# Reshaping a nanobody against a DUF982 protein

The target was a bacterial DUF982 domain-containing protein: MLLNEIPWTIPLTVRLANGLTRTFTSVYEAVDFLENEWPLRKGERYERAVRTCRRALNRMTPAAVAREAFVSACLEAGMALVMTSPAPGPQGAENTTRSSATTRA

The starting nanobody, numbered sequentially along its chain, was: ELQLVESGGGLVQAGGSLTVSCAASGDISKYNKLGWSRQAPGKERELVAEIFSWGFPRYADTVKGRFTISRDNAKNTLYLQMNSLKPEDTAMYYCAAIKTVLGKRVEHWGQGTQVTVSG

Co-folded model of the target and the binder:
Amino acid sequence: MLLNEIPWTIPLTVRLANGLTRTFTSVYEAVDFLENEWPLRKGERYERAVRTCRRALNRMTPAAVAREAFVSACLEAGMALVMTSPAPGPQGAENTTRSSATTRA
Amino acid sequence: ELQLVESGGGLVQAGGSLTVSCAASGDISKYNKLGWSRQAPGKERELVAEIFSWGFPRYADTVKGRFTISRDNAKNTLYLQMNSLKPEDTAMYYCAAIKTVLGKRVEHWGQGTQVTVSG
Repeated sequence: MLLNEIPWTIPLTVRLANGLTRTFTSVYEAVDFLENEWPLRKGERYERAVRTCRRALNRMTPAAVAREAFVSACLEAGMALVMTSPAPGPQGAENTTRSSATTRA
Repeated sequence: ELQLVESGGGLVQAGGSLTVSCAASGDISKYNKLGWSRQAPGKERELVAEIFSWGFPRYADTVKGRFTISRDNAKNTLYLQMNSLKPEDTAMYYCAAIKTVLGKRVEHWGQGTQVTVSG
């Protein structure tokens, strides 16, 4: 099992442009998404999110600040927040995604 | 297309050290993430270590403190330094390079190099 660097206590779920939802539990997962899966790698909020989240991984900035920067980048990219509650987890009643683990394979 | 070739595997005694290398046929700086995975007989492939293009590494909890991943962009080479080796580290070790092209994840994998830890 990989260590999950700089976790957030409450996961963040967003709706991607393709209609599927994606859940993020840590700054590491946000950086991985920003750098390896982001649809367009441009924009002021995107660039700030990359810098801020990298600083948080290096423990130079609080995780909450990185979370806010990541949310701002998601909104800039047209991804909506799906933040109604921390439950029901991976099988949420209103979630169209079957499992967050499948997006990695 | 990028080709990855692992080398440096072999037989080592428990407690020993070994460095495995991954030579790339092209510019690895174009890849956002590089990594090492391993597969032991009868088990699924598992990620061992990965490193972002800007140099930040992440390790599996079973190897953290013992293994060190590094990349040399000038030599187009990825390394895994393995210290304090245990028999459970015995596996085929694979190198991978990952990037996103037009929103699609592209993965390149090597053929693997065998690491066997006796004792």

Every structure and binding outcome here came from computation, and none was measured.

## CDR2 and the surface around target Y28

Round 1 combined F52→W, W54→Y and T100→R. Think of the trio as a large predicted downgrade to binding, which left the starting design as the template, the best design so far. Binder F52 had rested against target Y28, V31 and D32, while W54 hydrogen-bonded to target E35 and T100 to the backbone of target N36. The variant could not be placed reliably, and no single change could be blamed.

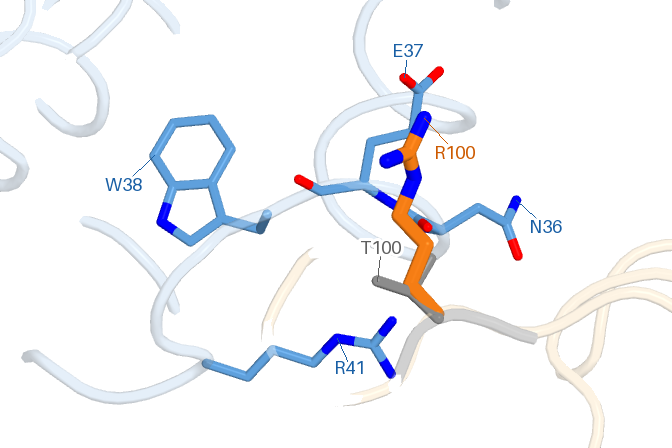
T100→R laid onto the template's pose, with the old side chain gray, the new one orange and target N36, E37, W38 and R41 blue. These views use one predicted model apiece and draw its polar contacts as dashes; the discussion ignores those that don't recur across predictions.

In round 2, F52→A, F56→K and R105→F appeared to impair predicted binding severely. Binder F56 had lain against target E5, Y28 and L57, whereas R105 only grazed target E37. No clear pose emerged. Removing both CDR2 rings plausibly cost nonpolar packing, though their share of the loss was unknown.

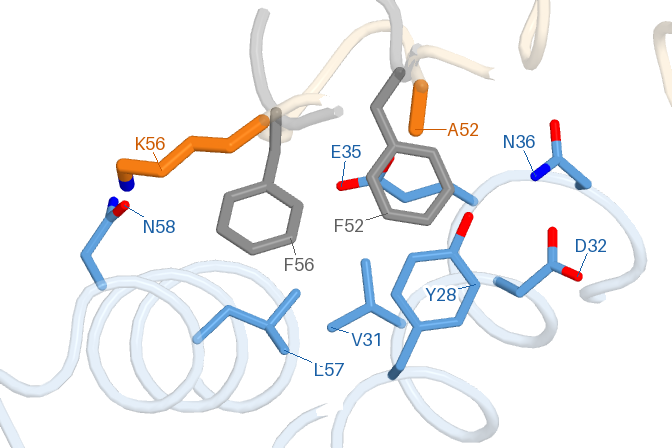
F52→A and F56→K overlaid on the template's pose, near target Y28, V31, D32 and L57.

Round 3 tried Y59→G, and the predicted effect on binding was a decrease. Binder Y59 had made a backbone-to-backbone hydrogen bond with target L3. Glycine can form that bond too, but its flexibility may have loosened the strand. The variant's placement was too uncertain to tell.

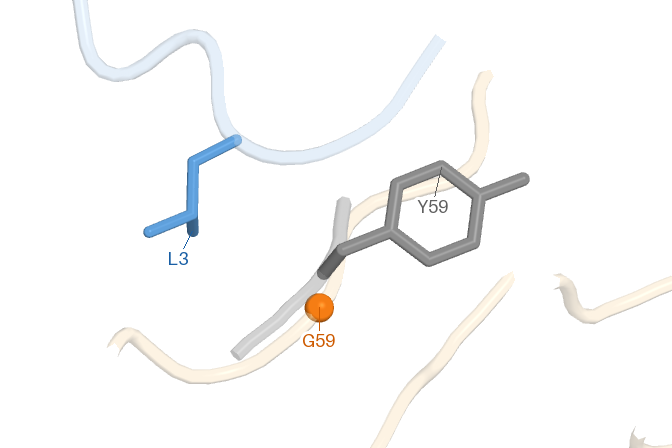
Y59→G beside target L3.

The round 4 binder, with E50→I, F56→W and R58→W, was expected to bind far less avidly than the template. Binder E50 had hydrogen-bonded to target Y28, and R58 had leaned on target L2 and Y28. Isoleucine's side chain cannot make that bond, and the tryptophans may have crowded the tyrosine, but there was no dependable structure to check.

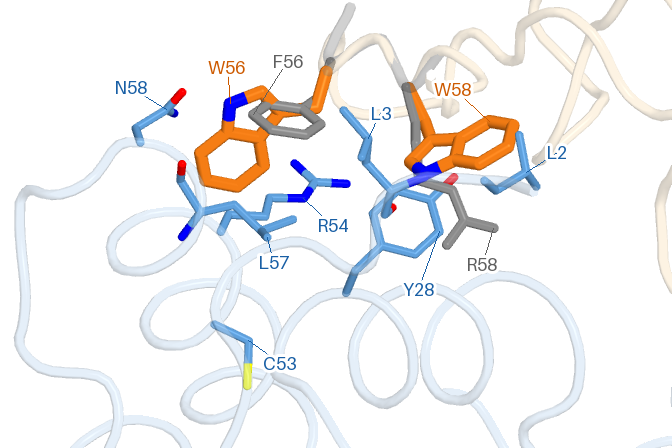
R58→W and F56→W on the template's pose, near target L2, L3, Y28 and L57.

Given E50→K alone, the round 5 variant was expected to fall far short of the template in binding. Its pose was unresolved. Lysine replaced the carboxylate bonded to target Y28 with a group that cannot accept a hydrogen bond, and may have put unwelcome positive charge near binder K33 and R58.

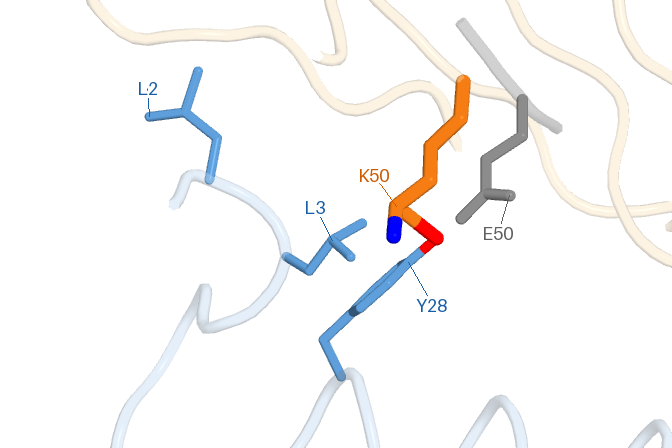
E50→K with target L2, L3 and Y28.

With F52→L in round 6, the binder was predicted to hold the target less tightly. No trustworthy arrangement was found. Leucine is still hydrophobic, which suggested that the flat ring's shape mattered against target Y28, V31 and D32.

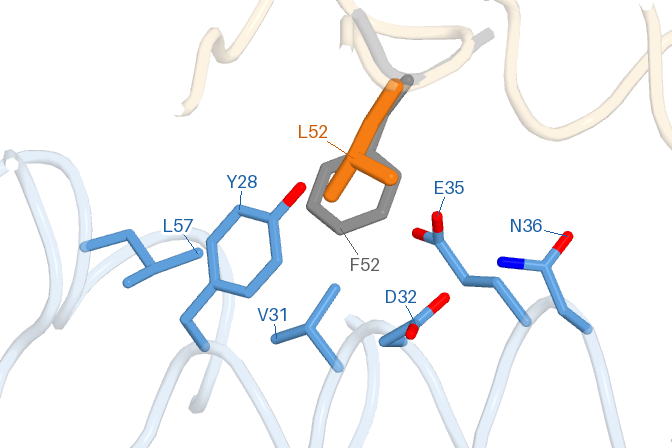
F52→L facing target Y28, V31, D32 and E35.

Round 7 brought E50→Y, best thought of as a steep downgrade in predicted binding. Tyrosine could in principle hydrogen-bond to target Y28, yet the variant found no convincing fit. Alongside the isoleucine and lysine variants, this hinted that the site needed glutamate's charge or shape.

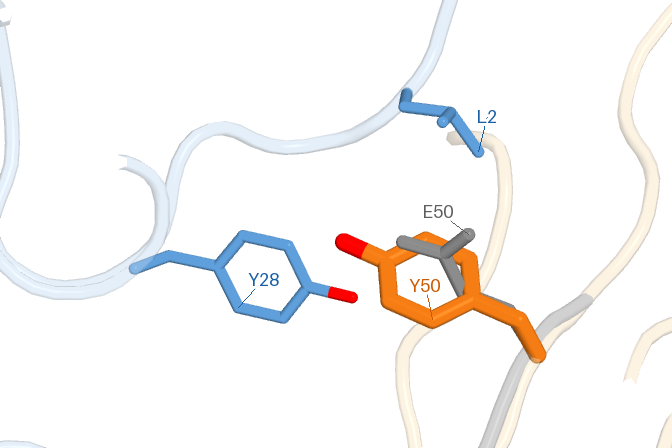
E50→Y superimposed on the template's pose, beside target L2 and Y28.

In round 8, F52→Y appeared to weaken computed binding sharply. It added only a hydroxyl, which may have been cramped or poorly solvated against target Y28, V31 and D32, although the new contacts were uncertain. Larger, smaller and more polar replacements had all trailed phenylalanine, consistent with a snug site.

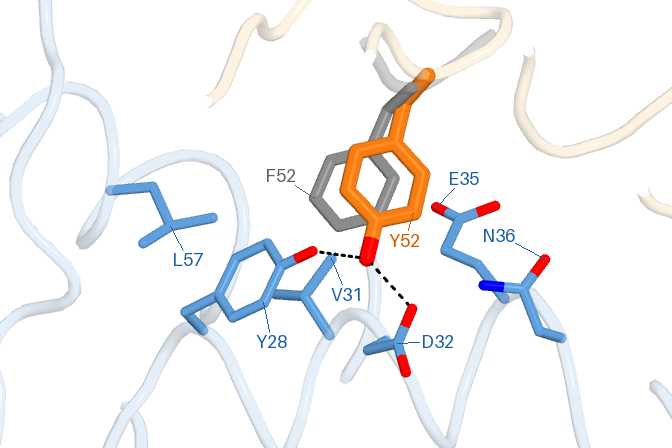
F52→Y near target Y28, V31, D32 and E35.

## CDR1, CDR3 and the target stretch from D32 to R41

For round 9's N32→T, P57→I and T100→G, the predicted effect was a large decrease in binding. Binder N32 had hydrogen-bonded to target R41 and the backbone of E35, T100 had sat against target N36 and E37, and P57 had no lasting partner. With three changes and no reliable pose, the cause stayed open.

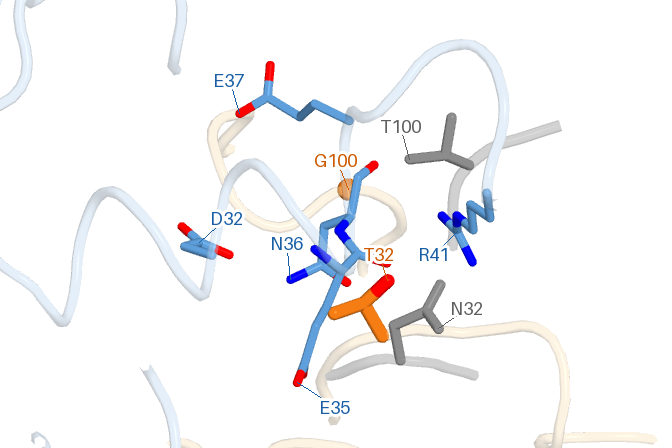
N32→T and T100→G on the template's pose, near target E35, N36, E37 and R41.

Carrying K33→N, the round 10 binder was expected to bind much less avidly than the template, still the starting design. Binder K33 had formed a salt bridge with target D32. The variant's position was unclear, but short, neutral asparagine cannot replace that charge pair, a likely reason for the loss.

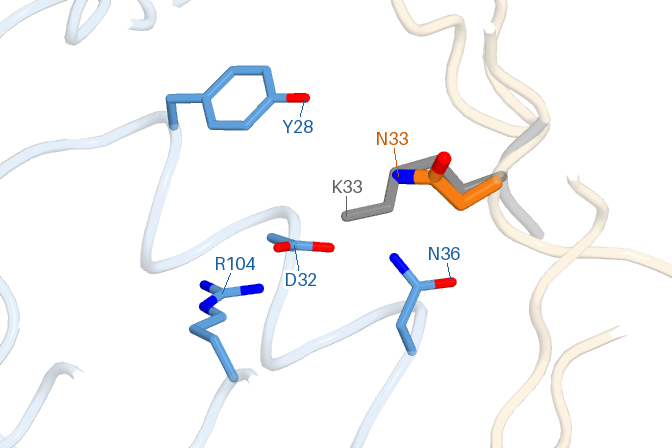
K33→N overlaid on the template's pose, near target Y28, D32 and N36.

Given T100→R alone, the round 11 variant was expected to surpass the template in binding, and it became the new template. Threonine had bonded to the backbone of target N36. Arginine still touched N36 but reached the backbones of target W38 and P39, and those hydrogen bonds perhaps outweighed the like charge of nearby target R41. Binder N32 swapped its bond with target R41 for one with N36, while binder F56 and P57 picked up target N4. By inference, round 1's trouble had involved its aromatic changes.

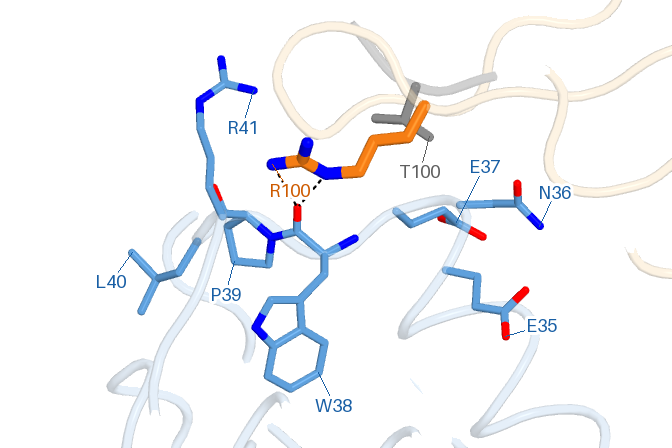
T100→R among target N36, W38, P39 and R41.

With N32→S, R100→G and L102→N in round 12, the binder was predicted to grip more tightly, and all three were carried forward. Binder S32 kept the hydrogen bond to target N36 but let go of E35. G100 merely brushed target E35, N36 and R41, and N102 skimmed target P39. Binder I98 and R105 also lost packing and a backbone bond, respectively, with target N36. Less repulsion from target R41 may have helped, but these thinner contacts did not explain the gain, and no change could take sole credit.

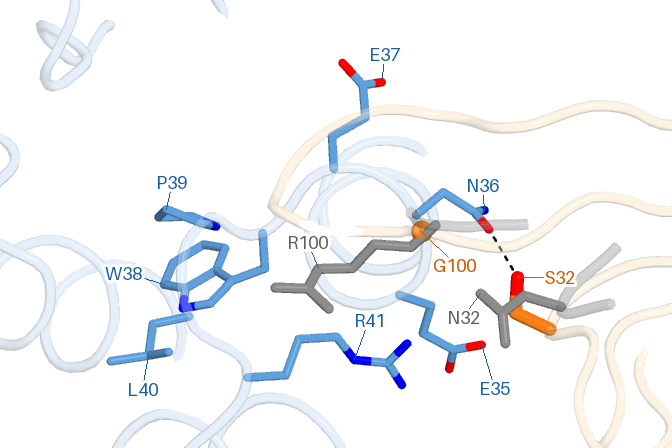
R100→G and N32→S near target E35, N36, P39 and R41.

In round 13, R105→P appeared to impair modelled binding and was dropped. In this template, binder R105 formed salt bridges with target D32 and E37 and lay against N36 and E37. Proline retained only the packing on E37, and binder F52 lost touch with target E35. This acidic patch probably favored a long, positive side chain.

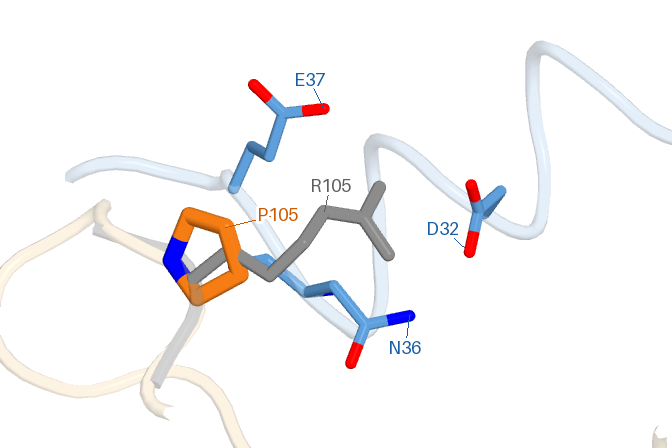
R105→P opposite target D32, N36 and E37.

## The CDR2 rings and the loops around them

Round 14 applied F52→L to the updated template, and the predicted effect was a decrease in binding. Phenylalanine had spanned target Y28, V31, D32 and E35, while leucine reached only Y28. That supported the idea that the ring's breadth mattered, and F52 stayed.

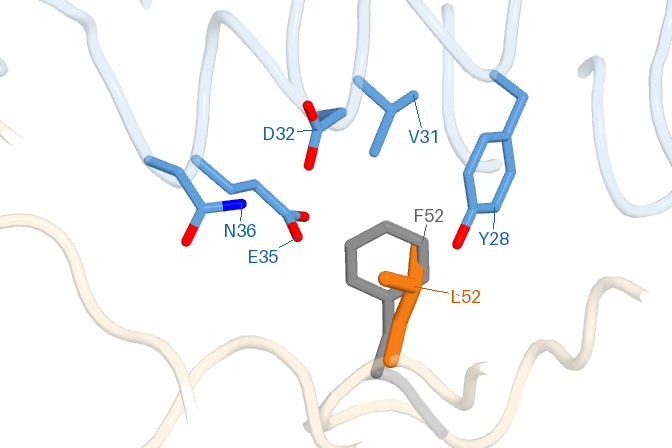
F52→L with target Y28, V31, D32, E35 and N36.

The round 15 binder, with P57→I, was expected to bind more avidly than the template and replaced it. Proline's backbone had hydrogen-bonded to target N4, whereas isoleucine made no persistent contact. Elsewhere, binder S32 gained a hydrogen bond to target E35, E50 settled against target Y28, and F56 against target E5. Binder F52 slipped off target V31 and D32, and K64 off target L3. The benefit looked indirect, perhaps because removing proline's rigid ring let CDR2 adjust.

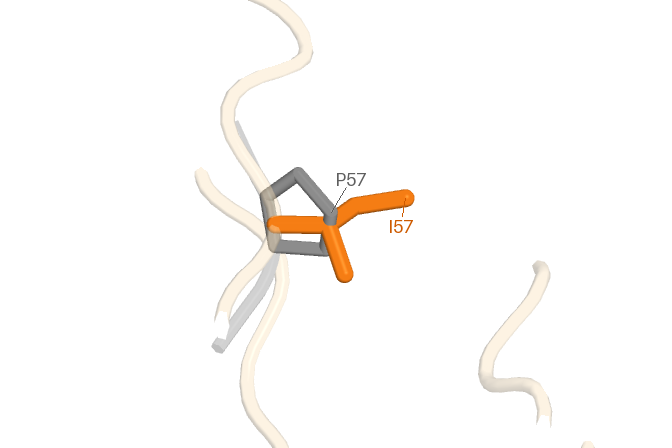
P57→I, with no target residue near enough to be drawn.

Given F56→I, I98→V and G100→S, the round 16 variant was expected to fall short of the template in binding, and it was not kept. Binder I56 met target N58 instead of E5 and L57. V98 and S100 both nestled against target N36, but G100's backbone hydrogen bond to it disappeared, and binder S32 and F52 lost target E35. The new packing seemingly did not repay those losses, though the changes could not be judged separately.

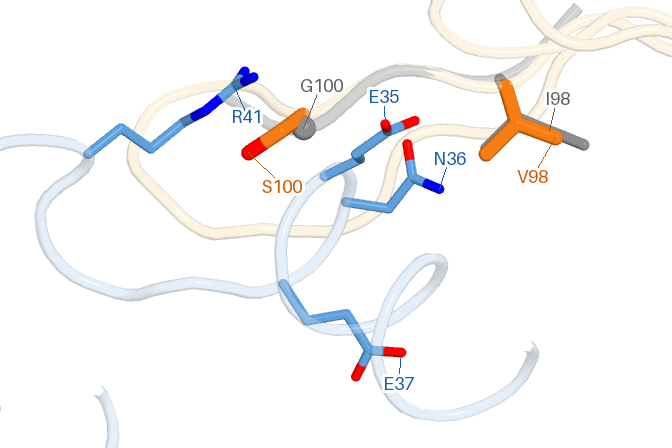
G100→S and I98→V near target E35, N36, E37 and R41.

## The whole interface

The best design came from round 15 and was predicted to bind far better than the start. It differed by N32→S, P57→I, T100→G and L102→N.

Its sequence was: ELQLVESGGGLVQAGGSLTVSCAASGDISKYSKLGWSRQAPGKERELVAEIFSWGFIRYADTVKGRFTISRDNAKNTLYLQMNSLKPEDTAMYYCAAIKGVNGKRVEHWGQGTQVTVSG

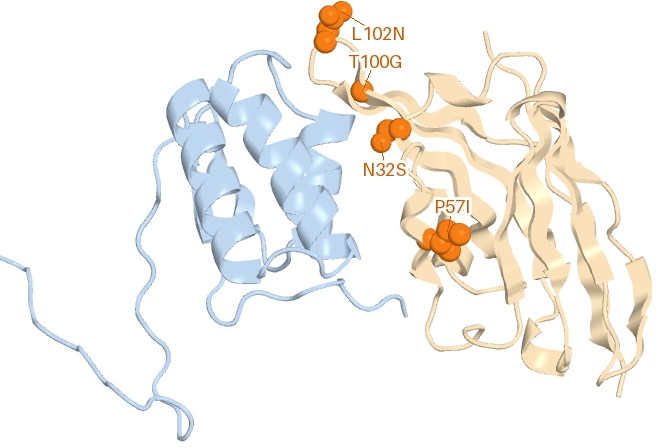
The final complex, with the target pale blue, the binder pale orange and side chains that differ from the start as orange spheres.

The predictions favored a binder that surrounded target Y28, with E50, K33 and R58 hydrogen-bonding to it and F52 packed against it. Binder W54 and F56 extended the aromatic surface over target L57, though these two and R58 were only changed in combinations. The target's acidic side favored long, positive partners: K33 for target D32, and R105 for D32 and E37.

Around that core, the best model used small residues, S32 and G100, to hydrogen-bond with target N36, and isoleucine rather than proline at binder position 57. Context mattered, since I57 and G100 also appeared in round 9's much poorer variant. Above all, the predictions favored keeping the core intact: avoid replacing binder E50, shrinking or adding to the F52 ring, putting glycine at position 59, or removing the positive charges at 33 and 105.